The starting design is a 75-residue minibinder that sits against an exposed strand of its target, an MBL fold metallo-hydrolase from Bacillota.

Target sequence: MRIKWLGHACFKITYSDGVRVLTDPFDDNVGYKIPSVEADIVTVSHNHYDHNFTDCIKGKFELVNKVGNFYIKDVAITGIHTYHDEVNGAKRGDNTVYVFEKEGIRVCHLGDLGHVLSDEQIKMLGKVDVLLIPVGGTYTVNSDEAFEIVNKIKPGIVIPMHYKTPALKMNLDEVDKFLKYFNRVEKLKSQVVEINNENLNNTETLVYVLNYE

Starting design: LDSISLFLEGGLVVFEVRDGDDSFQGPFTEAELPGAADAVLANLPEPFERYRALTERVLRRLARLMMALLAMERR

Here is the predicted structure of the unmutated complex.
């Protein structure tokens, strides 16, 4: 399977049978170039302009924006309730964490998670092969909190998201504040990483930093 | 068949199955979840009859996952 970063929290997951999942599509106010994309399944972690702009998506798709369990085109999707802040949603509301399972690979997208997960929430995630995690602080967990979450989840692969880049109009922390915690960091010259048994067979967490363009 | 779902909405657990323009929803309380699969299958509309075996298998799994999710939120 392949994971493509389109910027911010927007990823396109393409499975071997051609099924495509798009996460948290953004609008032109975020600063990234709006992609022209097709997807079969679109997830929205919460209703903010930087995560819920579906107008750029060509063709028919199934929208997943709720807490629960979904079975769509052989993708098993679990949506777990969390908060966009550390005060039970009083500041920034709710956030849904999504876990995608297909082809024996489990991908977890944390959305705009505002707090460290409880032990019960970690157990509910199950095995996480690839973790897509916010690290930018301000509106989400910061780099220190993100590292604590990684230590609890123990994923094989981590891909940081929702951090300061040259294109982003928001003022967030740079990814390097997060990367300092890890021994295995690969800054790819690509928007795309291929996920397979070779890079999932890790004794130590591997961090991929993708390009957004 | 486009989707089989069991999700939270409006204080209820909502079952949904969709295939093109056809859809069927059934709301349940948390207390009704253990019997939800049997209730859905007993009332499955004719456009979805060809999906009965898949619907049963998937819905029973989704109901167990939902019960675990709701039990977690109480803790």
């Amino acid at each position: 399977m392949r994971i493509k970063w389109l910027g911010h929290a927007c990823f396109k997951i393409t499975y071997s049978d051609g099924v495509r999942v798009l996460t948290d599509p953004f609008d032109d106010n975020v600063g990234y170039k709006i992609p022209s994309v097709e997807a079969d399944i679109v997830t929205v972690s919460h209703n903010h302009y930087d995560h819920n702009f579906t107008d750029c998506i060509k063709g028919k798709f199934e929208l997943v924006n709720k807490v629960g369990n979904f079975y769509i085109k052989d993708v098993a999707i679990t949506g777990i309730h969390t908060y966009h802040d550390e005060v039970n949603g009083a500041k920034r509301g709710d956030n849904t964490v999504y876990v995608f399972e297909k082809e024996g690979i489990r991908v977890c997208h944390l959305g705009d998670l505002g707090h460290v997960l409880s032990d019960e929430q970690i157990k509910m995630l199950g095995k996480v092969d690839v973790l897509l995690i916010p690290v930018g602080g301000t509106y989400t967990v910061n780099s220190d909190e993100a590292f604590e979450i990684v230590n609890k989840i123990k994923p094989g692969i981590v891909i940081p998201m929702h951090y300061k880049t040259p294109a982003l109009k928001m003022n967030l922390d740079e990814v390097d504040k997060f990367l300092k915690y890890f021994n295995r960091v690969e800054k790819l010259k690509s928007q795309v990483v291929e996920i397979n048994n070779e890079n999932l067979n890790n004794t130590e967490t591997l961090v991929y930093v993708l390009n957004y363009e | 068949l486009d989707s089989i779902s069991l999700f939270l909405e409006g204080g209820l657990v909502v079952f949904e199955v969709r295939d093109g323009d056809d859809s069927f929803q059934g709301p349940f309380t948390e207390a009704e979840l253990p019997g939800a699969a049997d209730a859905v299958l007993a009332n499955l509309p004719e456009p979805f009859e060809r999906y009965r075996a898949l619907t049963e298998r998937v819905l029973r799994r989704l109901a167990r996952l939902m019960m675990a999710l709701l039990a977690m939120e109480r803790r």

The binder's first strand pairs with the target's, with backbone hydrogen bonds from I4, L6 and L8 to target Y71, N69 and V67. Its second helix lies over the same stretch and reaches a target helix at E120, Q121 and M124. Binder E9 and R18 form salt bridges with target K66 and E62, respectively. None of these binders has been made or assayed, so every structure and outcome is a prediction.

Problem: Binder L65, on the second helix, rests against target N69. What does L65R do?

Solution: It is predicted to be neutral, and the start remains the running best. The arginine hydrogen-bonds to target N69, T78 and the backbone of M124, but the cost of desolvating and ordering it may cancel that gain.

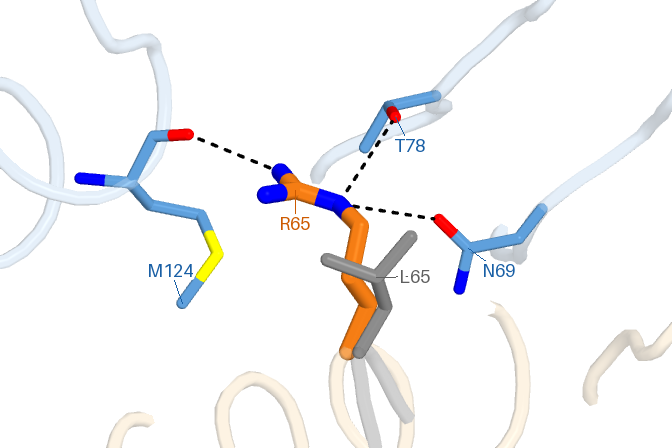
L65R with target N69, T78 and M124, showing the old side chain in gray, the new one in orange and target residues in blue. Each close-up shows one of several predicted models, with close polar atoms joined by dashes; the discussion ignores those that don't recur across predictions.

Problem: One helical turn along, binder L69 touches target V67. How does L69Y fare?

Solution: It comes out ahead in the prediction and is carried forward. The tyrosine keeps target V67, reaches I80 and M124, and hydrogen-bonds to the backbone of H81. Elsewhere, binder D2 gains a salt bridge with target K60, and binder M72 loses target Q121. The ring probably covers more of this hydrophobic patch while its hydroxyl finds a polar partner.

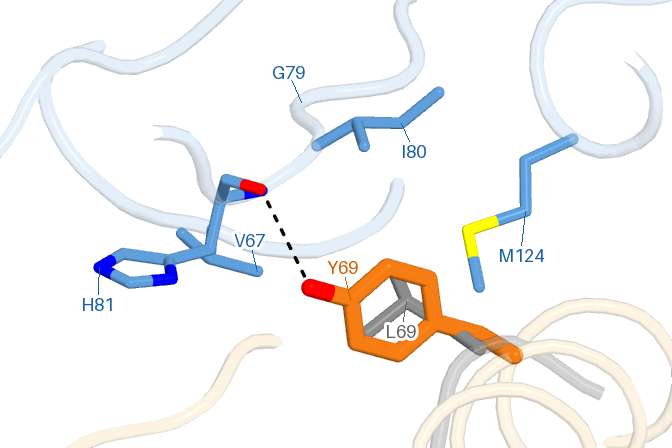
L69Y with target V67, I80, H81 and M124.

Problem: Binder S5, in the first strand, lies against target F70. What follows from S5A?

Solution: The ranking hardly moves, and serine stays. Alanine still meets target F70, so the hydroxyl seems to contribute little. The bridge from binder D2 to target K60 disappears at no evident cost.

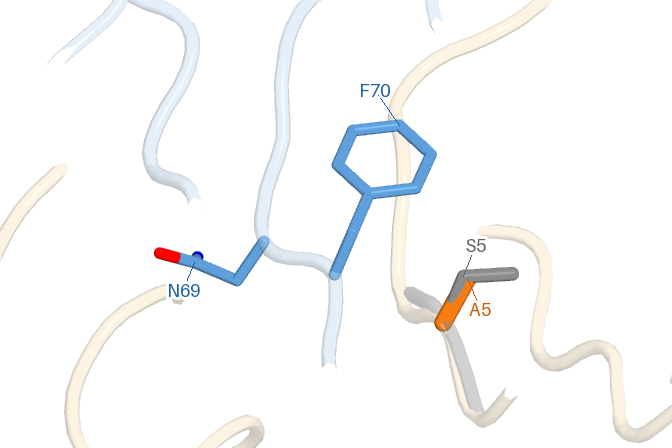
S5A beside target N69 and F70.

Problem: From the second strand, binder R18 forms a salt bridge with target E62. Where does R18N rank?

Solution: It ranks worse than the running best and is dropped. Asparagine only grazes target E62, and a new hydrogen bond from the backbone of binder G20 to target K60 apparently cannot replace the lost charge pair.

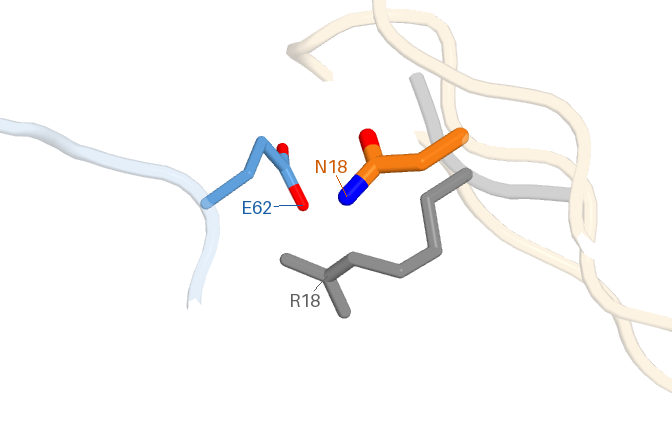
R18N with target E62.

Problem: Binder L62, in the second helix, leans on target N69. What is the effect of L62H?

Solution: The mutation is predicted to improve binding and joins L69Y in the running best. Histidine contacts target N69 and F70 and hydrogen-bonds to the N69 backbone. Binder L54 and M72 pick up target Y71 and Q121, respectively, while binder D2 loses target K60. A flat, polar ring may suit this partly polar strand better than leucine does.

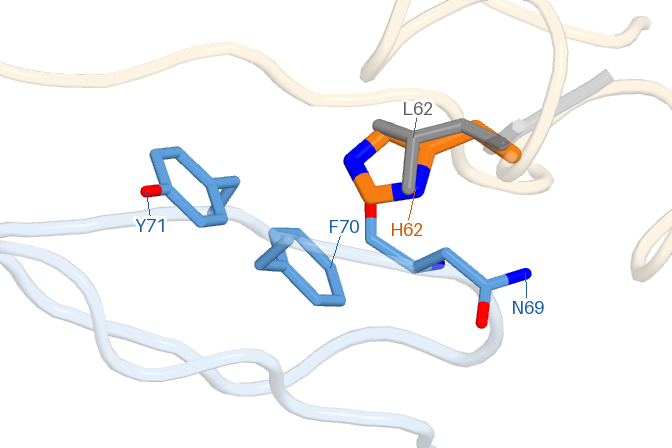
L62H with target N69, F70 and Y71.

Problem: Binder L8 meets target V67 through both a backbone hydrogen bond and its side chain. What happens with the isomer, L8I?

Solution: It comes out far behind in the prediction, so leucine stays. The hydrogen bond survives, but the side-chain contact with target V67 is gone. Isoleucine branches nearer the backbone and probably puts its bulk in a less useful place.

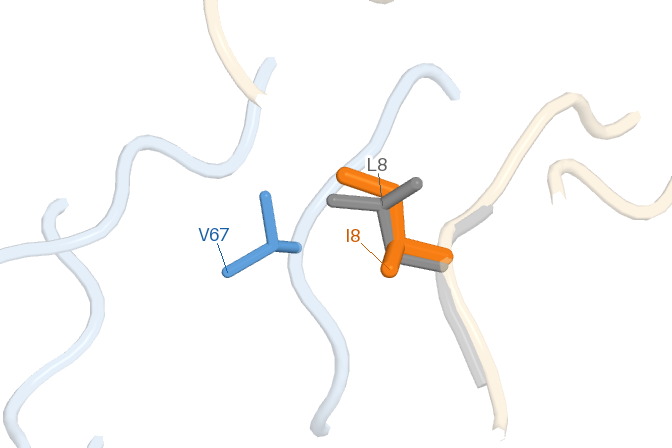
L8I with target V67.

Problem: Binder S5 still touches target F70. How does S5A do with L62H now in place?

Solution: Again it is predicted to be neutral and is not kept. Alanine retains the contact with target F70, suggesting that either small residue serves.

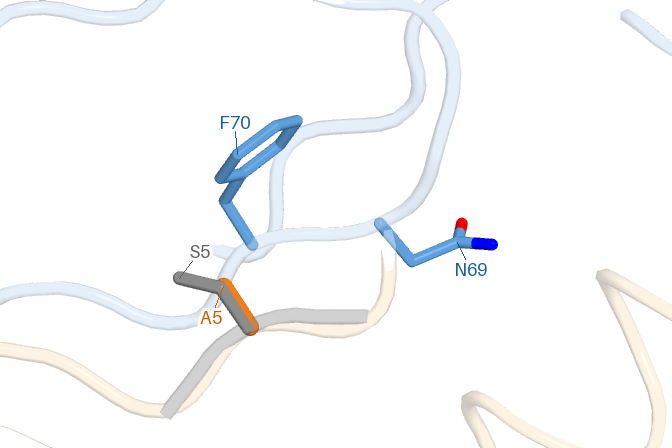
S5A in the L62H/L69Y design, with target N69 and F70.

Problem: Binder M66, on the second helix, only brushes target V67, G68 and N69. What comes of M66L?

Solution: It ranks about level with the running best, which stands. Leucine skims target G68 and N69. Binder H62 gains a backbone hydrogen bond to target N69 and contact with Y71, but binder L8 loses its side-chain contact with target V67, and binder Y69 its bond to target H81. These shifts may offset each other.

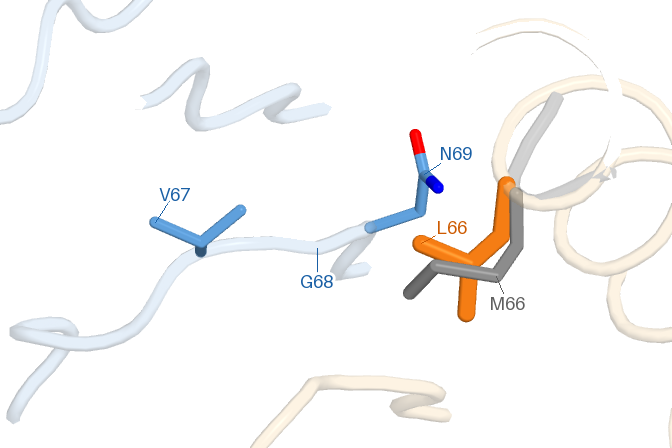
M66L with target V67, G68 and N69.

Problem: Binder D2 lies near target E62, another negative charge. How does D2Y compare?

Solution: Predicted binding is essentially unchanged, and aspartate stays. Tyrosine removes the like-charge pairing but makes only glancing contact with target Y71, I72 and K73. Perhaps the repulsion costs little at this end of the strand.

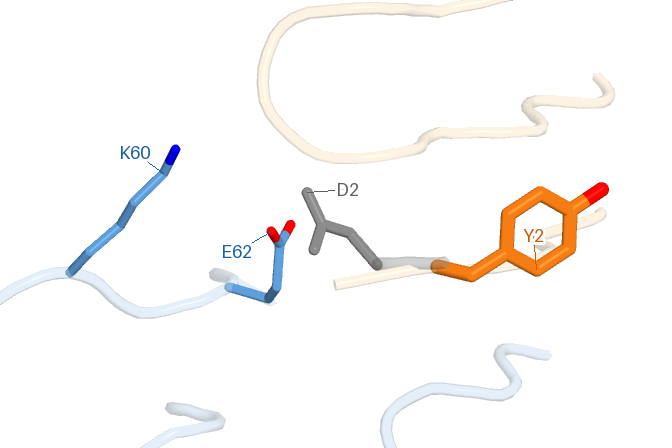
D2Y with target K60 and E62.

Problem: Binder R18 is still paired with target E62. What does R18K bring?

Solution: This round is a draw in the prediction, and arginine remains. Lysine makes the same salt bridge, which suggests that a positive charge with enough reach matters more than the group carrying it.

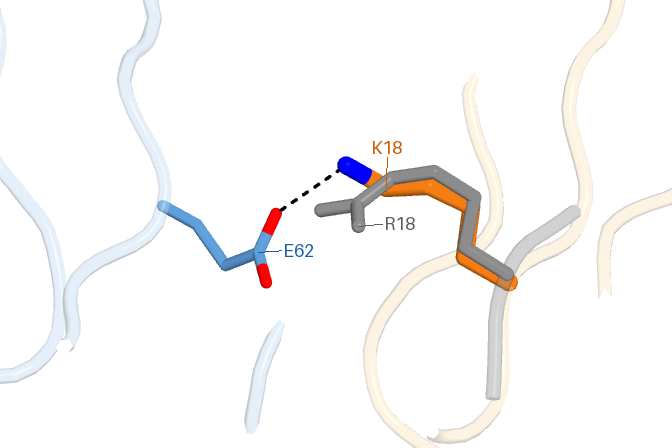
R18K with target E62.

Problem: Binder A68, on the second helix, is just within reach of target M124. Where does A68Q land?

Solution: It ranks about the same and is set aside. Glutamine settles against target M124, but a flexible, polar side chain probably gains little from lying on a methionine.

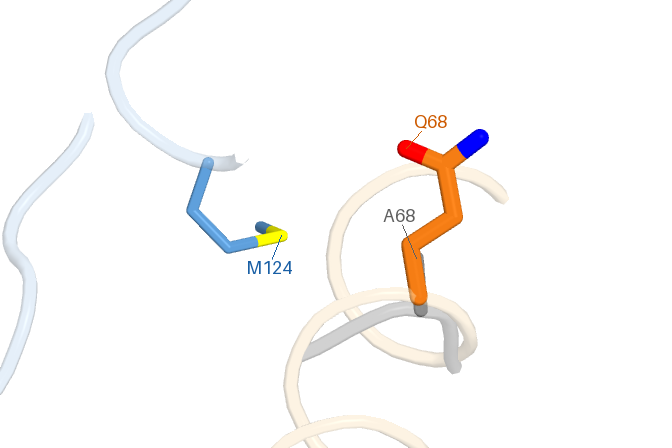
A68Q with target M124.

Problem: Binder R18 bridges to target E62 in a design that now includes L62H. What does R18N do here?

Solution: It is predicted to impair binding severely and is rejected. Asparagine has no lasting target contact, and binder E9 no longer nestles against target K66. Loss of the bridge to target E62 is again the likely cause, consistent with lysine being tolerated.

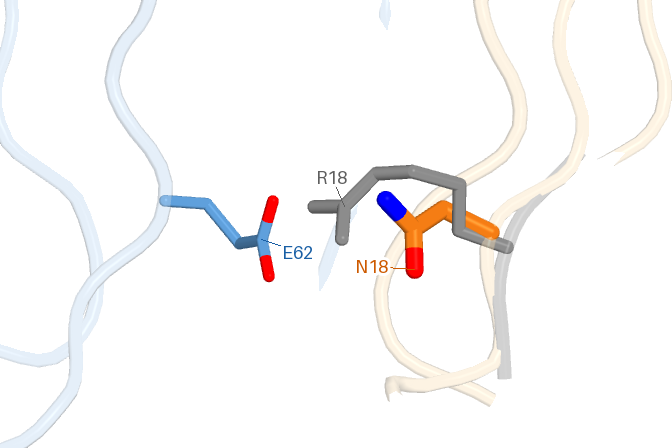
R18N in the L62H/L69Y design, with target E62.

Problem: Binder M67, in the second helix, has no regular partner on the target. What about M67R?

Solution: The mutation is predicted to be neutral and is left behind. Arginine also stays clear of the target, which probably explains the indifference, although binder E9 loses its close packing with target K66.

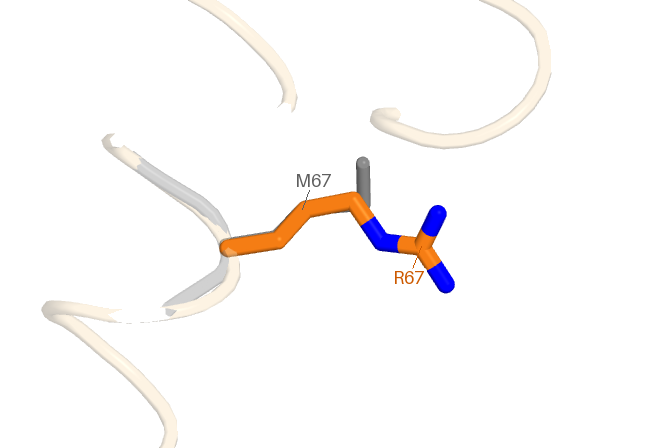
M67R, with no target residue near enough to draw.

Problem: Binder L8 hydrogen-bonds to the backbone of target V67 and fits against its side chain. How does L8F rank?

Solution: It ranks worse, and leucine is retained. Phenylalanine keeps both interactions with target V67, so the contacts do not explain the result. Taken with L8I, it suggests that this position is sensitive to shape.

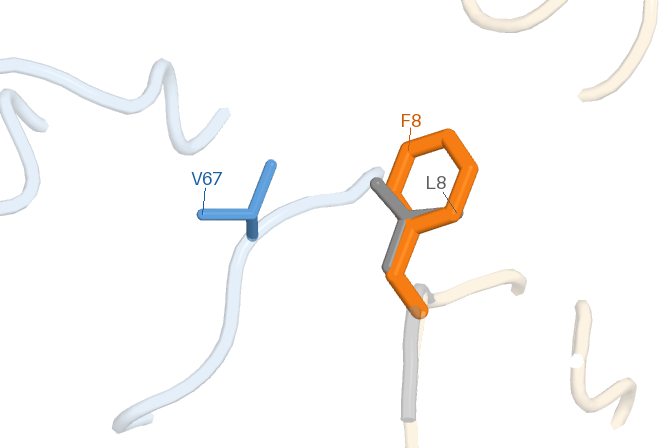
L8F with target V67.

Problem: Binder G26, in the third strand, makes no sustained contact with the target. What results from G26M?

Solution: It is predicted to be beneficial and enters the running best. Methionine does not engage the target either, and binder E9 loses its packing against target K66, so the contacts offer no explanation. Replacing a flexible glycine in a strand might steady the binder's own fold.

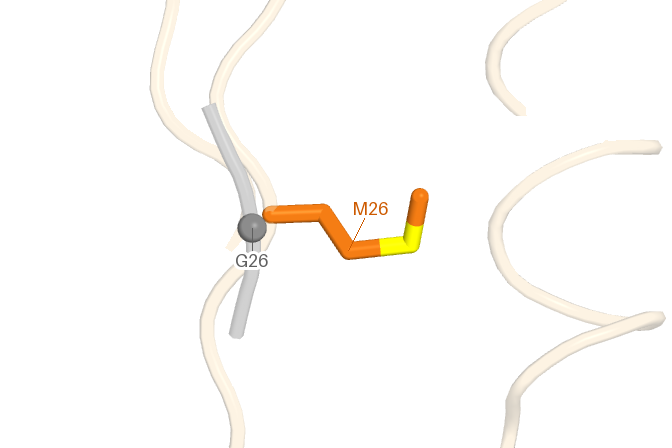
G26M, with no target residue close enough to show.

Problem: Binder L54, on the second helix, lightly touches target Y71. What does L54K change?

Solution: It comes out level in the prediction and is not adopted. Lysine lies along target Y71 and forms a salt bridge with D74, but competition from water may leave that pair worth little.

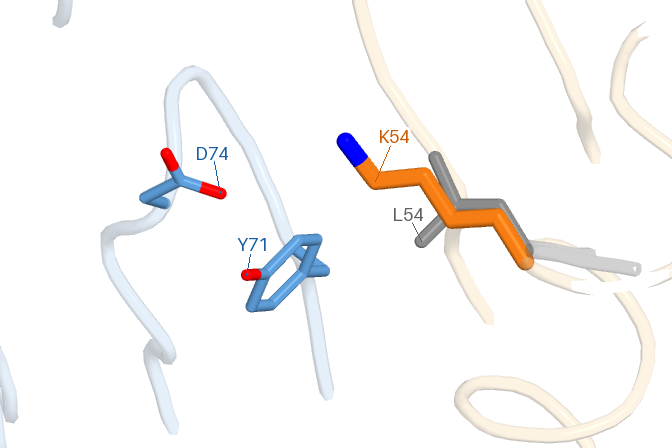
L54K with target Y71 and D74.

The best design overall carries G26M/L62H/L69Y and ranks far better than the start, with an interface that is predicted with confidence.

Final design: LDSISLFLEGGLVVFEVRDGDDSFQMPFTEAELPGAADAVLANLPEPFERYRALTERVLRRHARLMMAYLAMERR

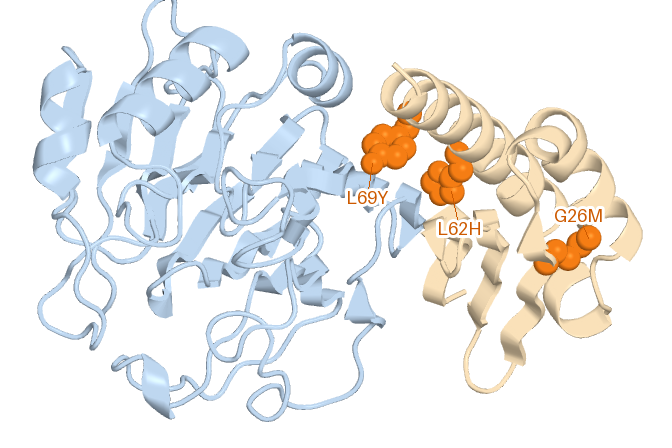
The whole final complex, with the target in pale blue, the binder in pale orange and the side chains that differ from the start as orange spheres.

What, then, does this target want from a binder? The predictions favor a strand whose backbone pairs with target V67, N69 and Y71, here through binder positions 8, 6 and 4. Along that binder strand, leucine is preferred at 8, and serine or alanine serves at 5. Binder F7 lies against target K66 and F70, and binder E9 pairs with target K66, though neither is varied. Binder position 18 calls for a long, positive side chain, arginine or lysine, facing target E62.

On the binder helix, the predictions favor rings with polar groups: histidine at 62 against target N69 and F70, and tyrosine at 69 spanning target V67, I80 and M124 while bonding to the H81 backbone. Binder V58, L65 and M72 complete that face, and in the final model binder R61 pairs with target E101. Away from the interface, methionine is favored over glycine at binder position 26.

The changes to avoid, by these predictions, are isoleucine or phenylalanine at binder position 8 and a short, neutral residue such as asparagine at 18. Extra contacts from binder positions 54, 65 and 68 bring no predicted gain, so a new interaction in a model is not enough reason to keep a mutation.